Fitting a nanobody to a Nocardia polyketide cyclase family protein

The target is a Nocardia protein of the polyketide cyclase / dehydrase and lipid transport family: MTVVKIVGECAASAESAFRYVNDYRNLPRFLHGIQSFTPVGSRTEGVGAVFDGTMKLGPATLHSRVEVVRWEEGAAIGIKSIKGFDLESTFLFHPRGEDRSTVDAIVDYRVPGGLAGKALGRTIEPFVKIAVKHTNDNLLRQIAEFHARGAA

The starting binder is a 123-residue nanobody: QVKLEESGGGSVQAGGSLRLSCAASGHTFSDYVMGWFRQVPGKEREGVARINTVFGRTWYADSVRDRFTISQDNAKNTVYLQMNSLKLEDTAIYYCTLDDLVVYVGPDDPDVWGQGTQVTVSS

Co-folded model of the target and the binder:
């Protein structure tokens, strides 16, 4: 079990941060290493929306089908894998004023058991750390830009 | 500051059961990974079980899967390790662990450790 938590100060309202992350088309713009994130079926937001995602972490390519299991407008978006690479993740959006918020990103992932799974875990670990840093930097900047455009 | 207090260790015959408890005090409890490590004298510490307080997801070492169960009481900041069908090789010092406010929580390097509680399994 590997858990990653990022807490970022964002120059945008919690509503803007939520709206930016809630649009699935934006995920490839900020998730480091993401190659695709596409809806399965017609629902694209809220509990029960399903997506297929592919992410490259160094030499490894990871595939997951994920379902939205938590959706609280302006406050939280959570997903859980239903096929493929095992993960659960949530974004939390905390208001800190009209143009300020805190964005928490929490991911719990696990590799398969056995020697091959342990080798995969060691292989991706340094790239996960890089991806976390780059994703955090990209996300906060992109939310702030999105918020500023909406205010204009 | 977070502090961890373990209890429930002791001696038991093989095939028996014990329940370990760990109470966390100090800072607020949301967004933690809590768990148990053990150490056999002369060996490195090894992970036994972990729980993610955010999602309620659990992890178990292969050696204890289906015999041990980790659970949590969020109202009291307490985690439990129910140990069933105990074997001689489960004899060790068991440490409660917690990871707080981290960018990355790996499988082998918890931030906060309890004092440890001895579990002894005899034939």
């Amino acid at each position: 079990m590997t858990v990653v938590k990022i807490v970022g100060e964002c120059a945008a309202s919690a509503e803007s941060a939520f709206r930016y992350v809630n649009d699935y088309r934006n995920l490839p713009r900020f998730l480091h290493g993401i190659q695709s994130f596409t809806p399965v079926g017609s629902r694209t937001e809220g509990v029960g929306a399903v997506f297929d995602g592919t992410m490259k972490l160094g030499p490894a390519t990871l595939h997951s089908r994920v379902e939205v299991v938590r959706w609280e407008e302006g406050a939280a978006i959570g997903i859980k894998s239903i096929k493929g690479f095992d993960l659960e993740s949530t974004f939390l959006f905390h208001p800190r004023g009209e143009d300020r918020s805190t964005v928490d990103a929490i991911v719990d992932y696990r590799v398969p058991g056995g020697l091959a799974g342990k080798a995969l875990g060691r292989t991706i670990e340094p790239f996960v750390k890089i991806a976390v840093k780059h994703t955090n930097d990209n996300l906060l900047r992109q939310i702030a830009e999105f918020h500023a455009r909406g205010a204009a | 500051q977070v502090k961890l207090e373990e209890s429930g260790g002791g001696s038991v015959q093989a095939g028996g059961s014990l329940r370990l408890s760990c109470a966390a005090s100090g800072h607020t409890f949301s967004d933690y990974v809590m768990g148990w490590f053990r150490q056999v004298p002369g060996k490195e510490r090894e992970g036994v079980a972990r729980i993610n307080t955010v999602f309620g997801r659990t992890w178990y070492a292969d050696s204890v899967r289906d015999r041990f169960t980790i659970s949590q009481d969020n109202a009291k900041n307490t985690v439990y390790l129910q140990m069933n069908s105990l074997k001689l090789e489960d004899t060790a010092i068991y440490y409660c662990t917690l990871d707080d406010l981290v960018v990355y929580v790996g499988p082998d390097d918890p931030d906060v450790w309890g004092q440890g509680t001895q579990v002894t399994v005899s034939s």

The site spans several target strands and nearby loops, offering hydrophobic V3 and I106, acidic D86, E88 and D108, and basic K5 and R110. Numbering runs sequentially along each chain, without an antibody scheme. All structures here are models, and all outcomes are predictions drawn from them, not measurements.

Each step makes substitutions in the parent sequence, the best binder so far, and is judged against it. Only those from a step that ranks better carry forward.

Problem. What happens with R57Q in CDR2 and V105P in CDR3?

Solution. The variant ranks far worse and cannot be placed reliably. In the parent, R57 forms salt bridges with target D86 and D108, while V105 pairs its backbone with target V3. Glutamine lacks the charge and proline lacks a backbone NH, so either could be responsible.

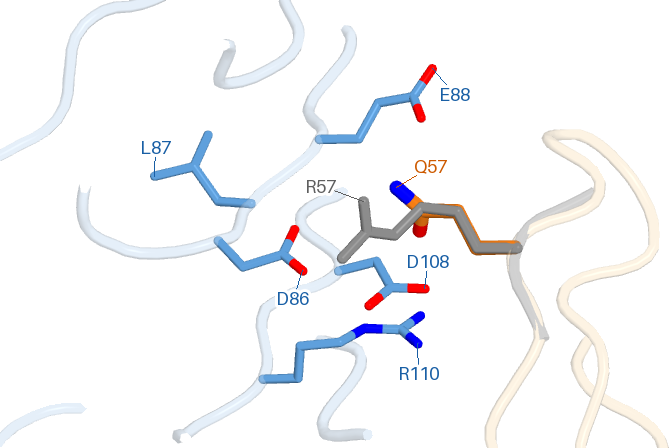
R57Q overlaid on the parent's pose near target D86, E88, D108 and R110, with the old side chain gray, the new orange and target residues blue. The close-ups each come from a single predicted structure, whose polar contacts are dashed; the discussion ignores those that don't recur across predictions.

Problem. How do V102N and V103T, both in CDR3, fare?

Solution. They rank better and enter the parent sequence. N102, like the valine, only grazes target K5. T103 loses the backbone hydrogen bond to that lysine, while binder N52 gains contact with target M1. Polar side chains may suit the lysine's surroundings, but the contacts offer no clear explanation.

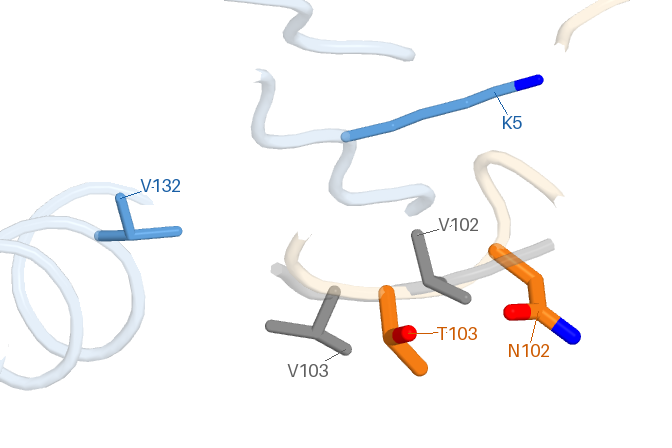
V102N and V103T with target K5 and V132.

Problem. What does removing a methyl group from CDR2 with T53S do?

Solution. The design ranks better, so S53 stays. Neither residue touches the target consistently, leaving the gain unexplained, though an effect on loop shape is possible.

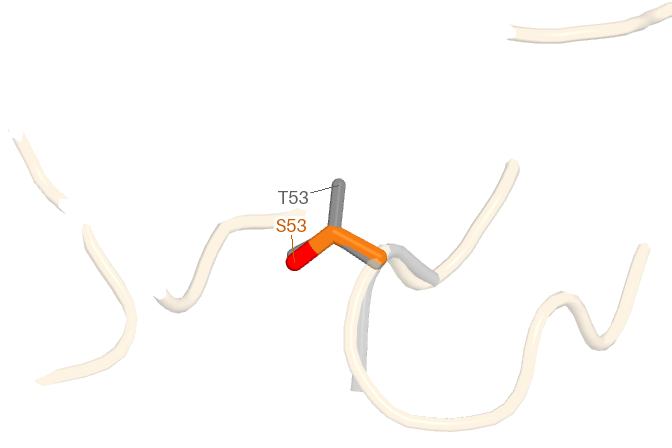
T53S, with no target residue near enough to draw.

Problem. What about V54I in CDR2 with G106Q in CDR3?

Solution. This pair ranks worse. Isoleucine rests against target I106 just as valine does. Q106 loses glycine's faint touch on target M1, and binder Y104 loses its hydrogen bond to target E125. Replacing flexible glycine may shift CDR3, although neither substitution is tested alone.

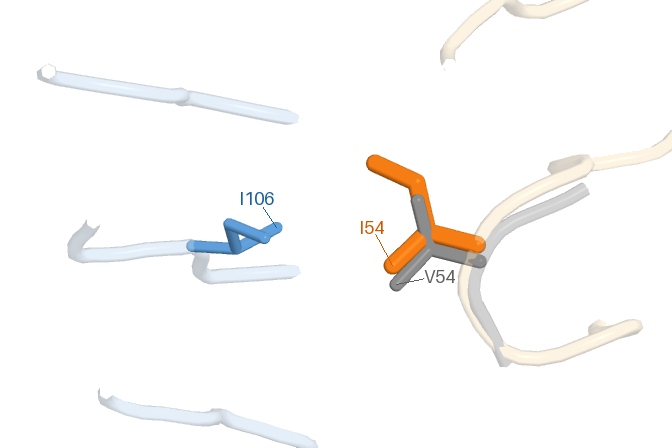
V54I beside target I106.

Problem. How does CDR2 respond to N52A and F55W?

Solution. The result ranks far worse. Alanine gives up asparagine's hydrogen bond to target D108 and its contact with target M1. F55 lies across target E88, S89, T90, I106 and D108, whereas the bulkier tryptophan sits on target T90, L92 and I106. Binder R57 also trades target D86 for E88 as a salt-bridge partner, suggesting a displaced loop.

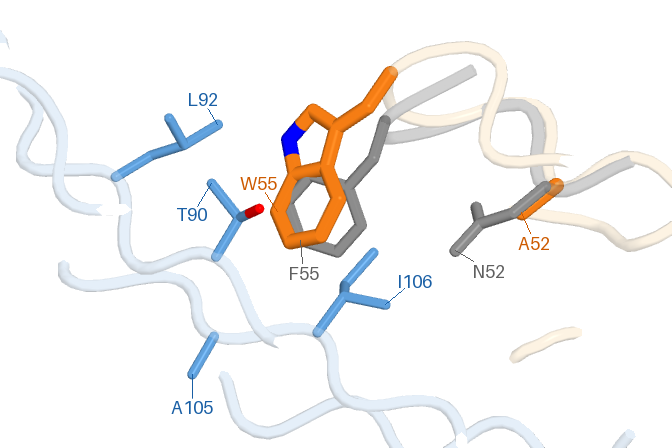
N52A and F55W near target T90, L92 and I106, with the old binder overlaid on the new pose.

Problem. Suppose D31E lengthens an acidic side chain in CDR1. What follows?

Solution. The ranking is about level, and D31 remains. Both acids form a salt bridge with target K5, so the extra reach seems to add nothing.

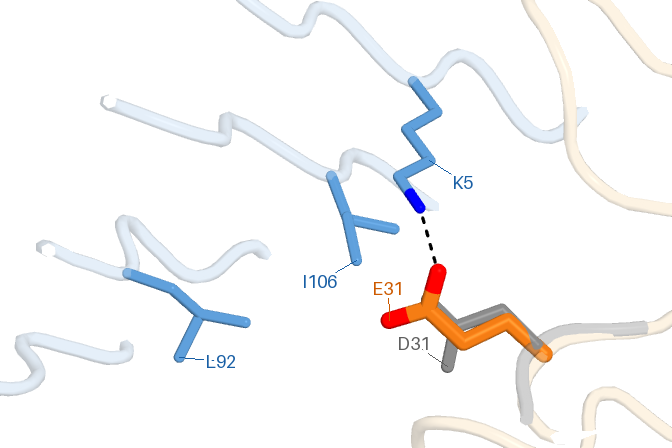
D31E with target K5, L92 and I106.

Problem. What comes of two new aromatics in CDR2, R50F and T58Y?

Solution. Together they rank far worse, with no dependable pose. In the parent, R50 brushes target M1 and T58 makes a backbone hydrogen bond with target R110. The rings may crowd or distort the loop, but their effects cannot be separated.

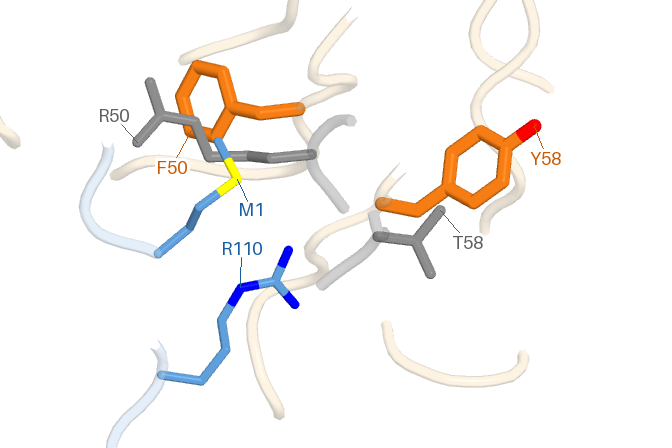
R50F and T58Y with target M1 and R110.

Problem. Where does F55G, alone in CDR2, leave the design?

Solution. It ranks far worse. Glycine loses all of the ring's packing across the target strands, and new contacts from binder R57 and W59 to target R110 do not compensate. This single substitution shows that F55 matters, probably because its flat ring covers so much surface.

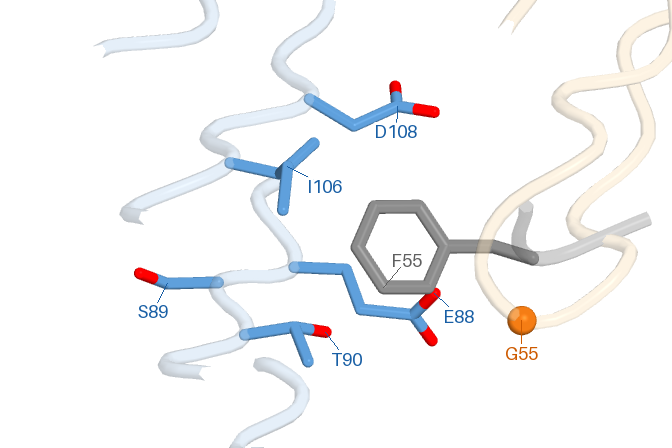
F55G with target E88, S89, T90, I106 and D108.

Problem. What if CDR2 takes F55K and R57H?

Solution. The combination ranks far worse, and its placement is uncertain. Lysine might seem suited to the nearby target acids, but it lacks phenylalanine's flat face. Histidine, short and mostly neutral, is unlikely to reproduce arginine's salt bridges.

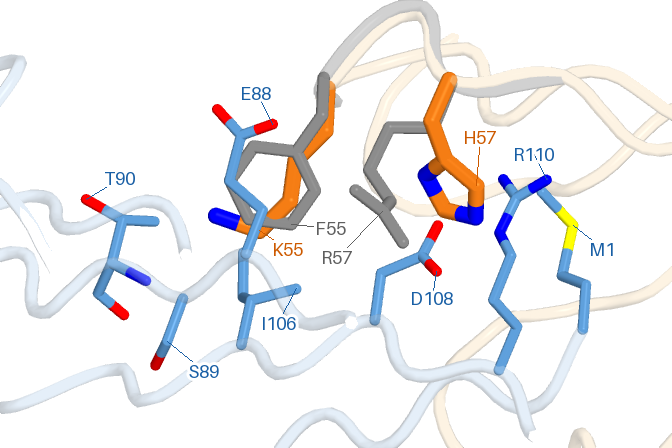
F55K and R57H overlaid on the parent's pose near target E88, T90, I106, D108 and R110.

Problem. How do V33I in CDR1 and N52V in CDR2 compare with the parent?

Solution. They rank better, and both carry forward. I33 keeps valine's contact with target V3 and also reaches M1. V52 stays against that methionine but gives up the hydrogen bond to target D108. Binder R50 now settles on M1 too, and binder N102 hydrogen bonds to target K5, while binder Y104 lets go of target T2, V4 and E125. Fuller hydrophobic packing around the methionine plausibly outweighs these losses.

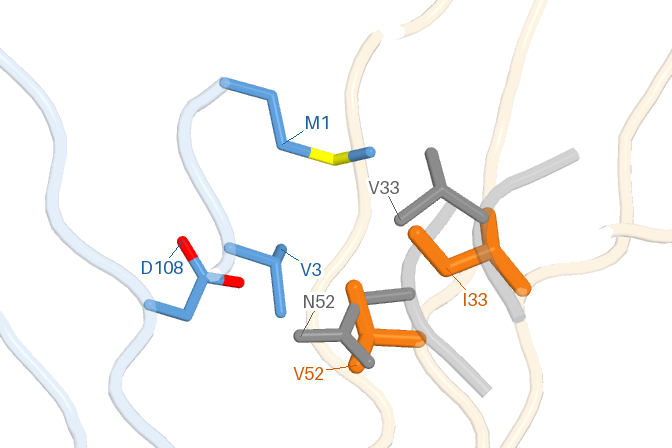
V33I and N52V with target M1, V3 and D108.

Problem. What happens when I33V and N102V restore starting residues in CDR1 and CDR3?

Solution. The reversion ranks worse. V33 still meets target V3 but no longer reaches M1, and the nonpolar side chain of V102 cannot hydrogen bond to target K5. Either loss could matter.

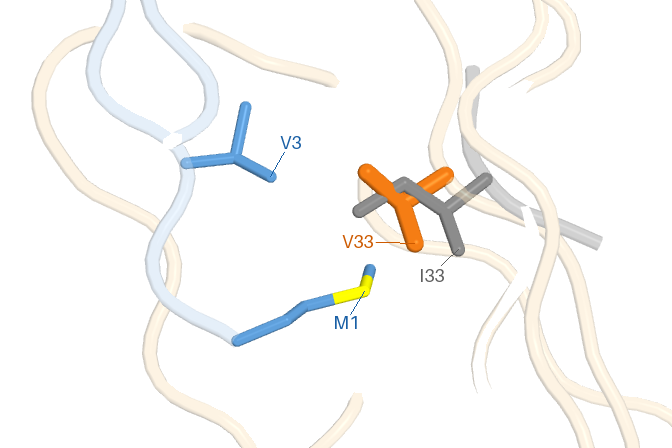
I33V with target M1 and V3.

Problem. How does CDR3 take N102T with Y104D?

Solution. This design ranks far worse. Neither new residue keeps a steady hold on the target. N102 both lies against and hydrogen bonds to target K5, whereas binder Y104 only skims target V3. Position 102 shows the clearer loss, though the added charge may contribute.

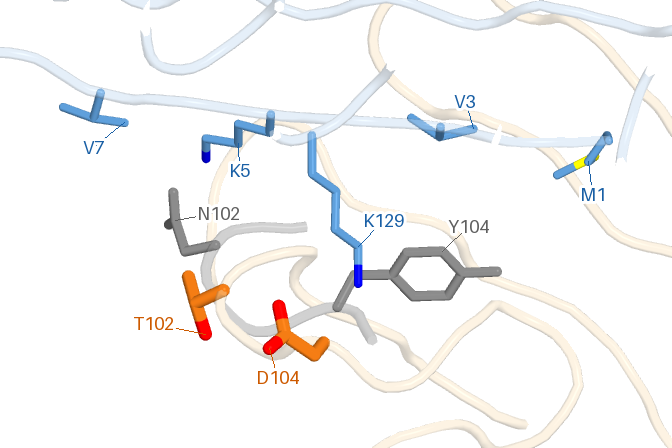
N102T and Y104D with target M1, V3, K5, V7 and K129.

Problem. And N102T with D100E, also in CDR3?

Solution. That ranks far worse as well. Threonine retains only a glancing contact with target K5, without the hydrogen bond. Neither acid at binder position 100 contacts the target steadily, so any effect there is presumably indirect.

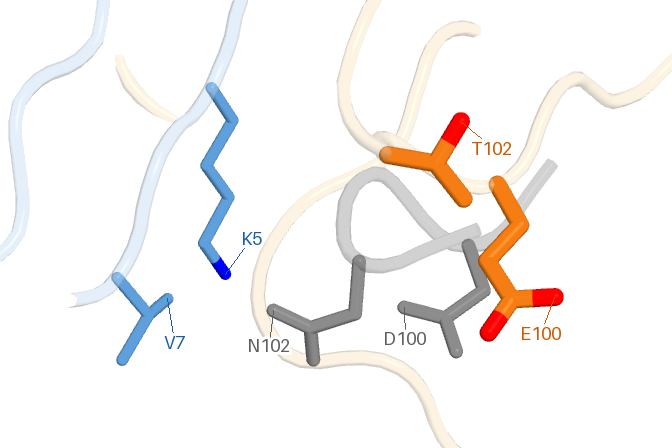
D100E and N102T with target K5 and V7.

Problem. What if N102T is paired with G106S in the same loop?

Solution. The pairing ranks worse. The hydrogen bond to target K5 disappears again, although binder Y104 gains packing against target V4 and K129. Binder position 106 has no lasting contact either way. Threonine is polar, but may be too short to replace asparagine's amide.

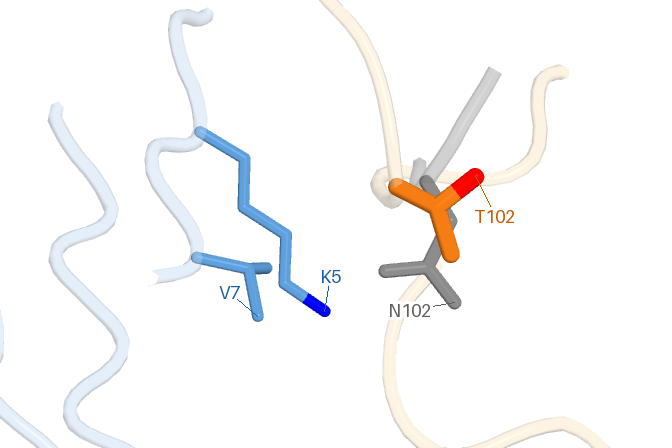
N102T with target K5 and V7.

Problem. What does R57L in CDR2 do by itself?

Solution. Leucine ranks far worse and leaves no trustworthy pose. Arginine lies along target E88 and pairs with target D86 and D108, despite the like charge of target R110 nearby. A hydrophobic side chain cannot complement those acids, which likely explains the drop.

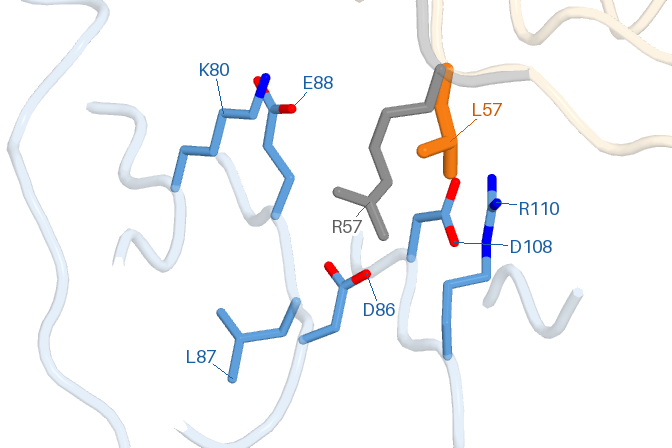
R57L overlaid on the parent's pose near target D86, E88, D108 and R110.

Problem. How do D31E in CDR1 and Y104K in CDR3 fare together?

Solution. They rank worse. E31 keeps aspartate's contact with target I106 but loses the salt bridge to target K5, against which binder N102 also stops packing. Binder K104, like the tyrosine, hardly meets target V3. Since D31E alone is neutral in an earlier parent, the new lysine or the changed background may be responsible.

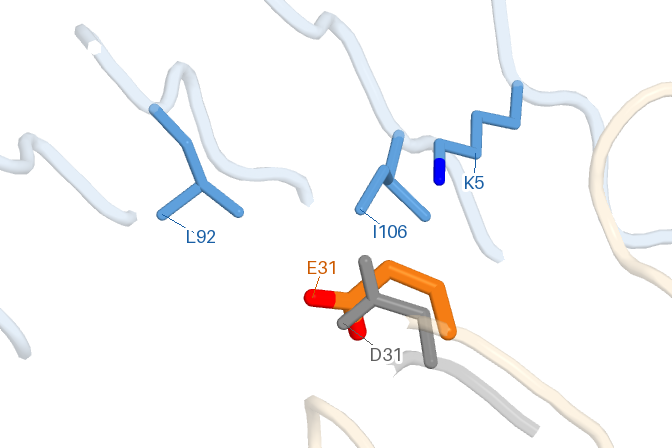
D31E beside target K5, L92 and I106.

Problem. What follows from R50P in CDR2 and N102R in CDR3?

Solution. The variant ranks far worse, with no convincing placement. The parent's R50 rests on target M1, and its N102 bonds to target K5. Proline may strain the backbone, while arginine would bring positive charge toward the lysine.

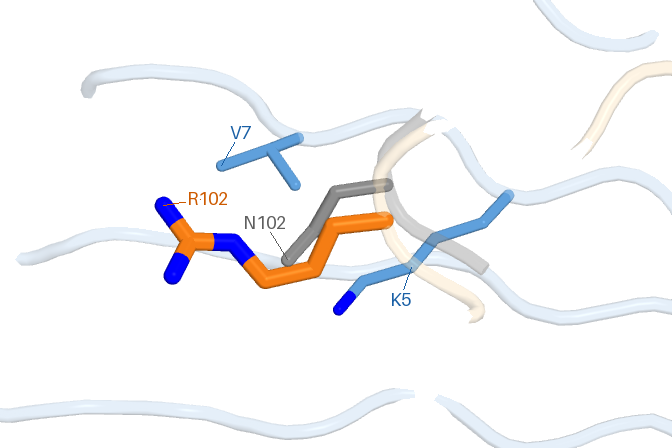
N102R overlaid on the parent's pose near target K5 and V7.

Problem. Where do N102V and G106S in CDR3 land?

Solution. The pair ranks worse. Valine loses the hydrogen bond to target K5, and S106 makes no steady contact. Binder Y104 regains contact with target V4, E125 and K129, apparently without making up the difference.

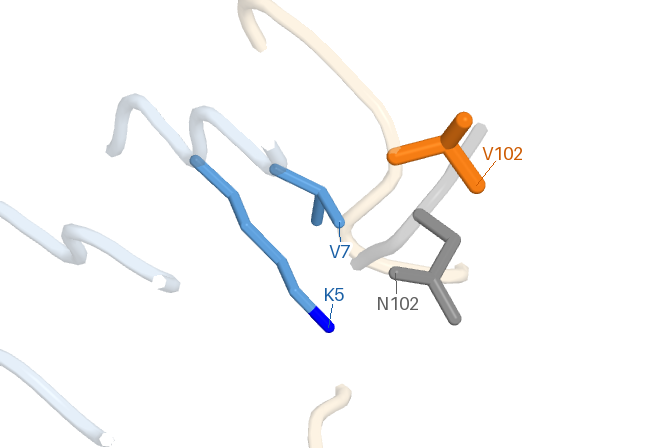
N102V with target K5 and V7.

The best design carries V33I, N52V, T53S, V102N and V103T. It ranks far better than the start, and its interface is predicted with confidence: QVKLEESGGGSVQAGGSLRLSCAASGHTFSDYIMGWFRQVPGKEREGVARIVSVFGRTWYADSVRDRFTISQDNAKNTVYLQMNSLKLEDTAIYYCTLDDLNTYVGPDDPDVWGQGTQVTVSS

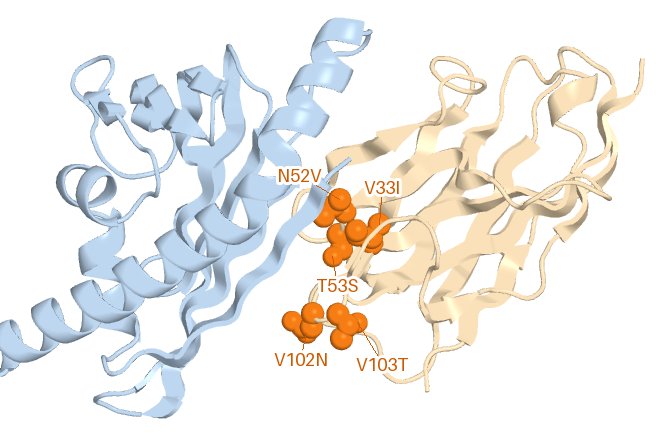
The final complex, with the target pale blue, the binder pale orange and side chains that differ from the start as orange spheres.

What, then, does this target want? The predictions most clearly favor a CDR2 with phenylalanine at 55, lying across the strands, and arginine at 57, facing target D86 and D108. They also favor hydrophobic I33 and V52 around target M1, a gain shown only for the pair. Target K5 is best met by an acid at binder position 31 and asparagine at 102. Every replacement of that asparagine ranks worse, though always alongside another substitution. Serine is preferred to threonine at binder position 53, for reasons the contacts do not reveal.

The predictions argue against stripping the ring from binder position 55, removing the charge at 57, or giving up the amide at 102. Less certainly, since the evidence comes from paired substitutions, they disfavor prolines at 50 and 105, added aromatic bulk in CDR2, and replacing the binder's G106.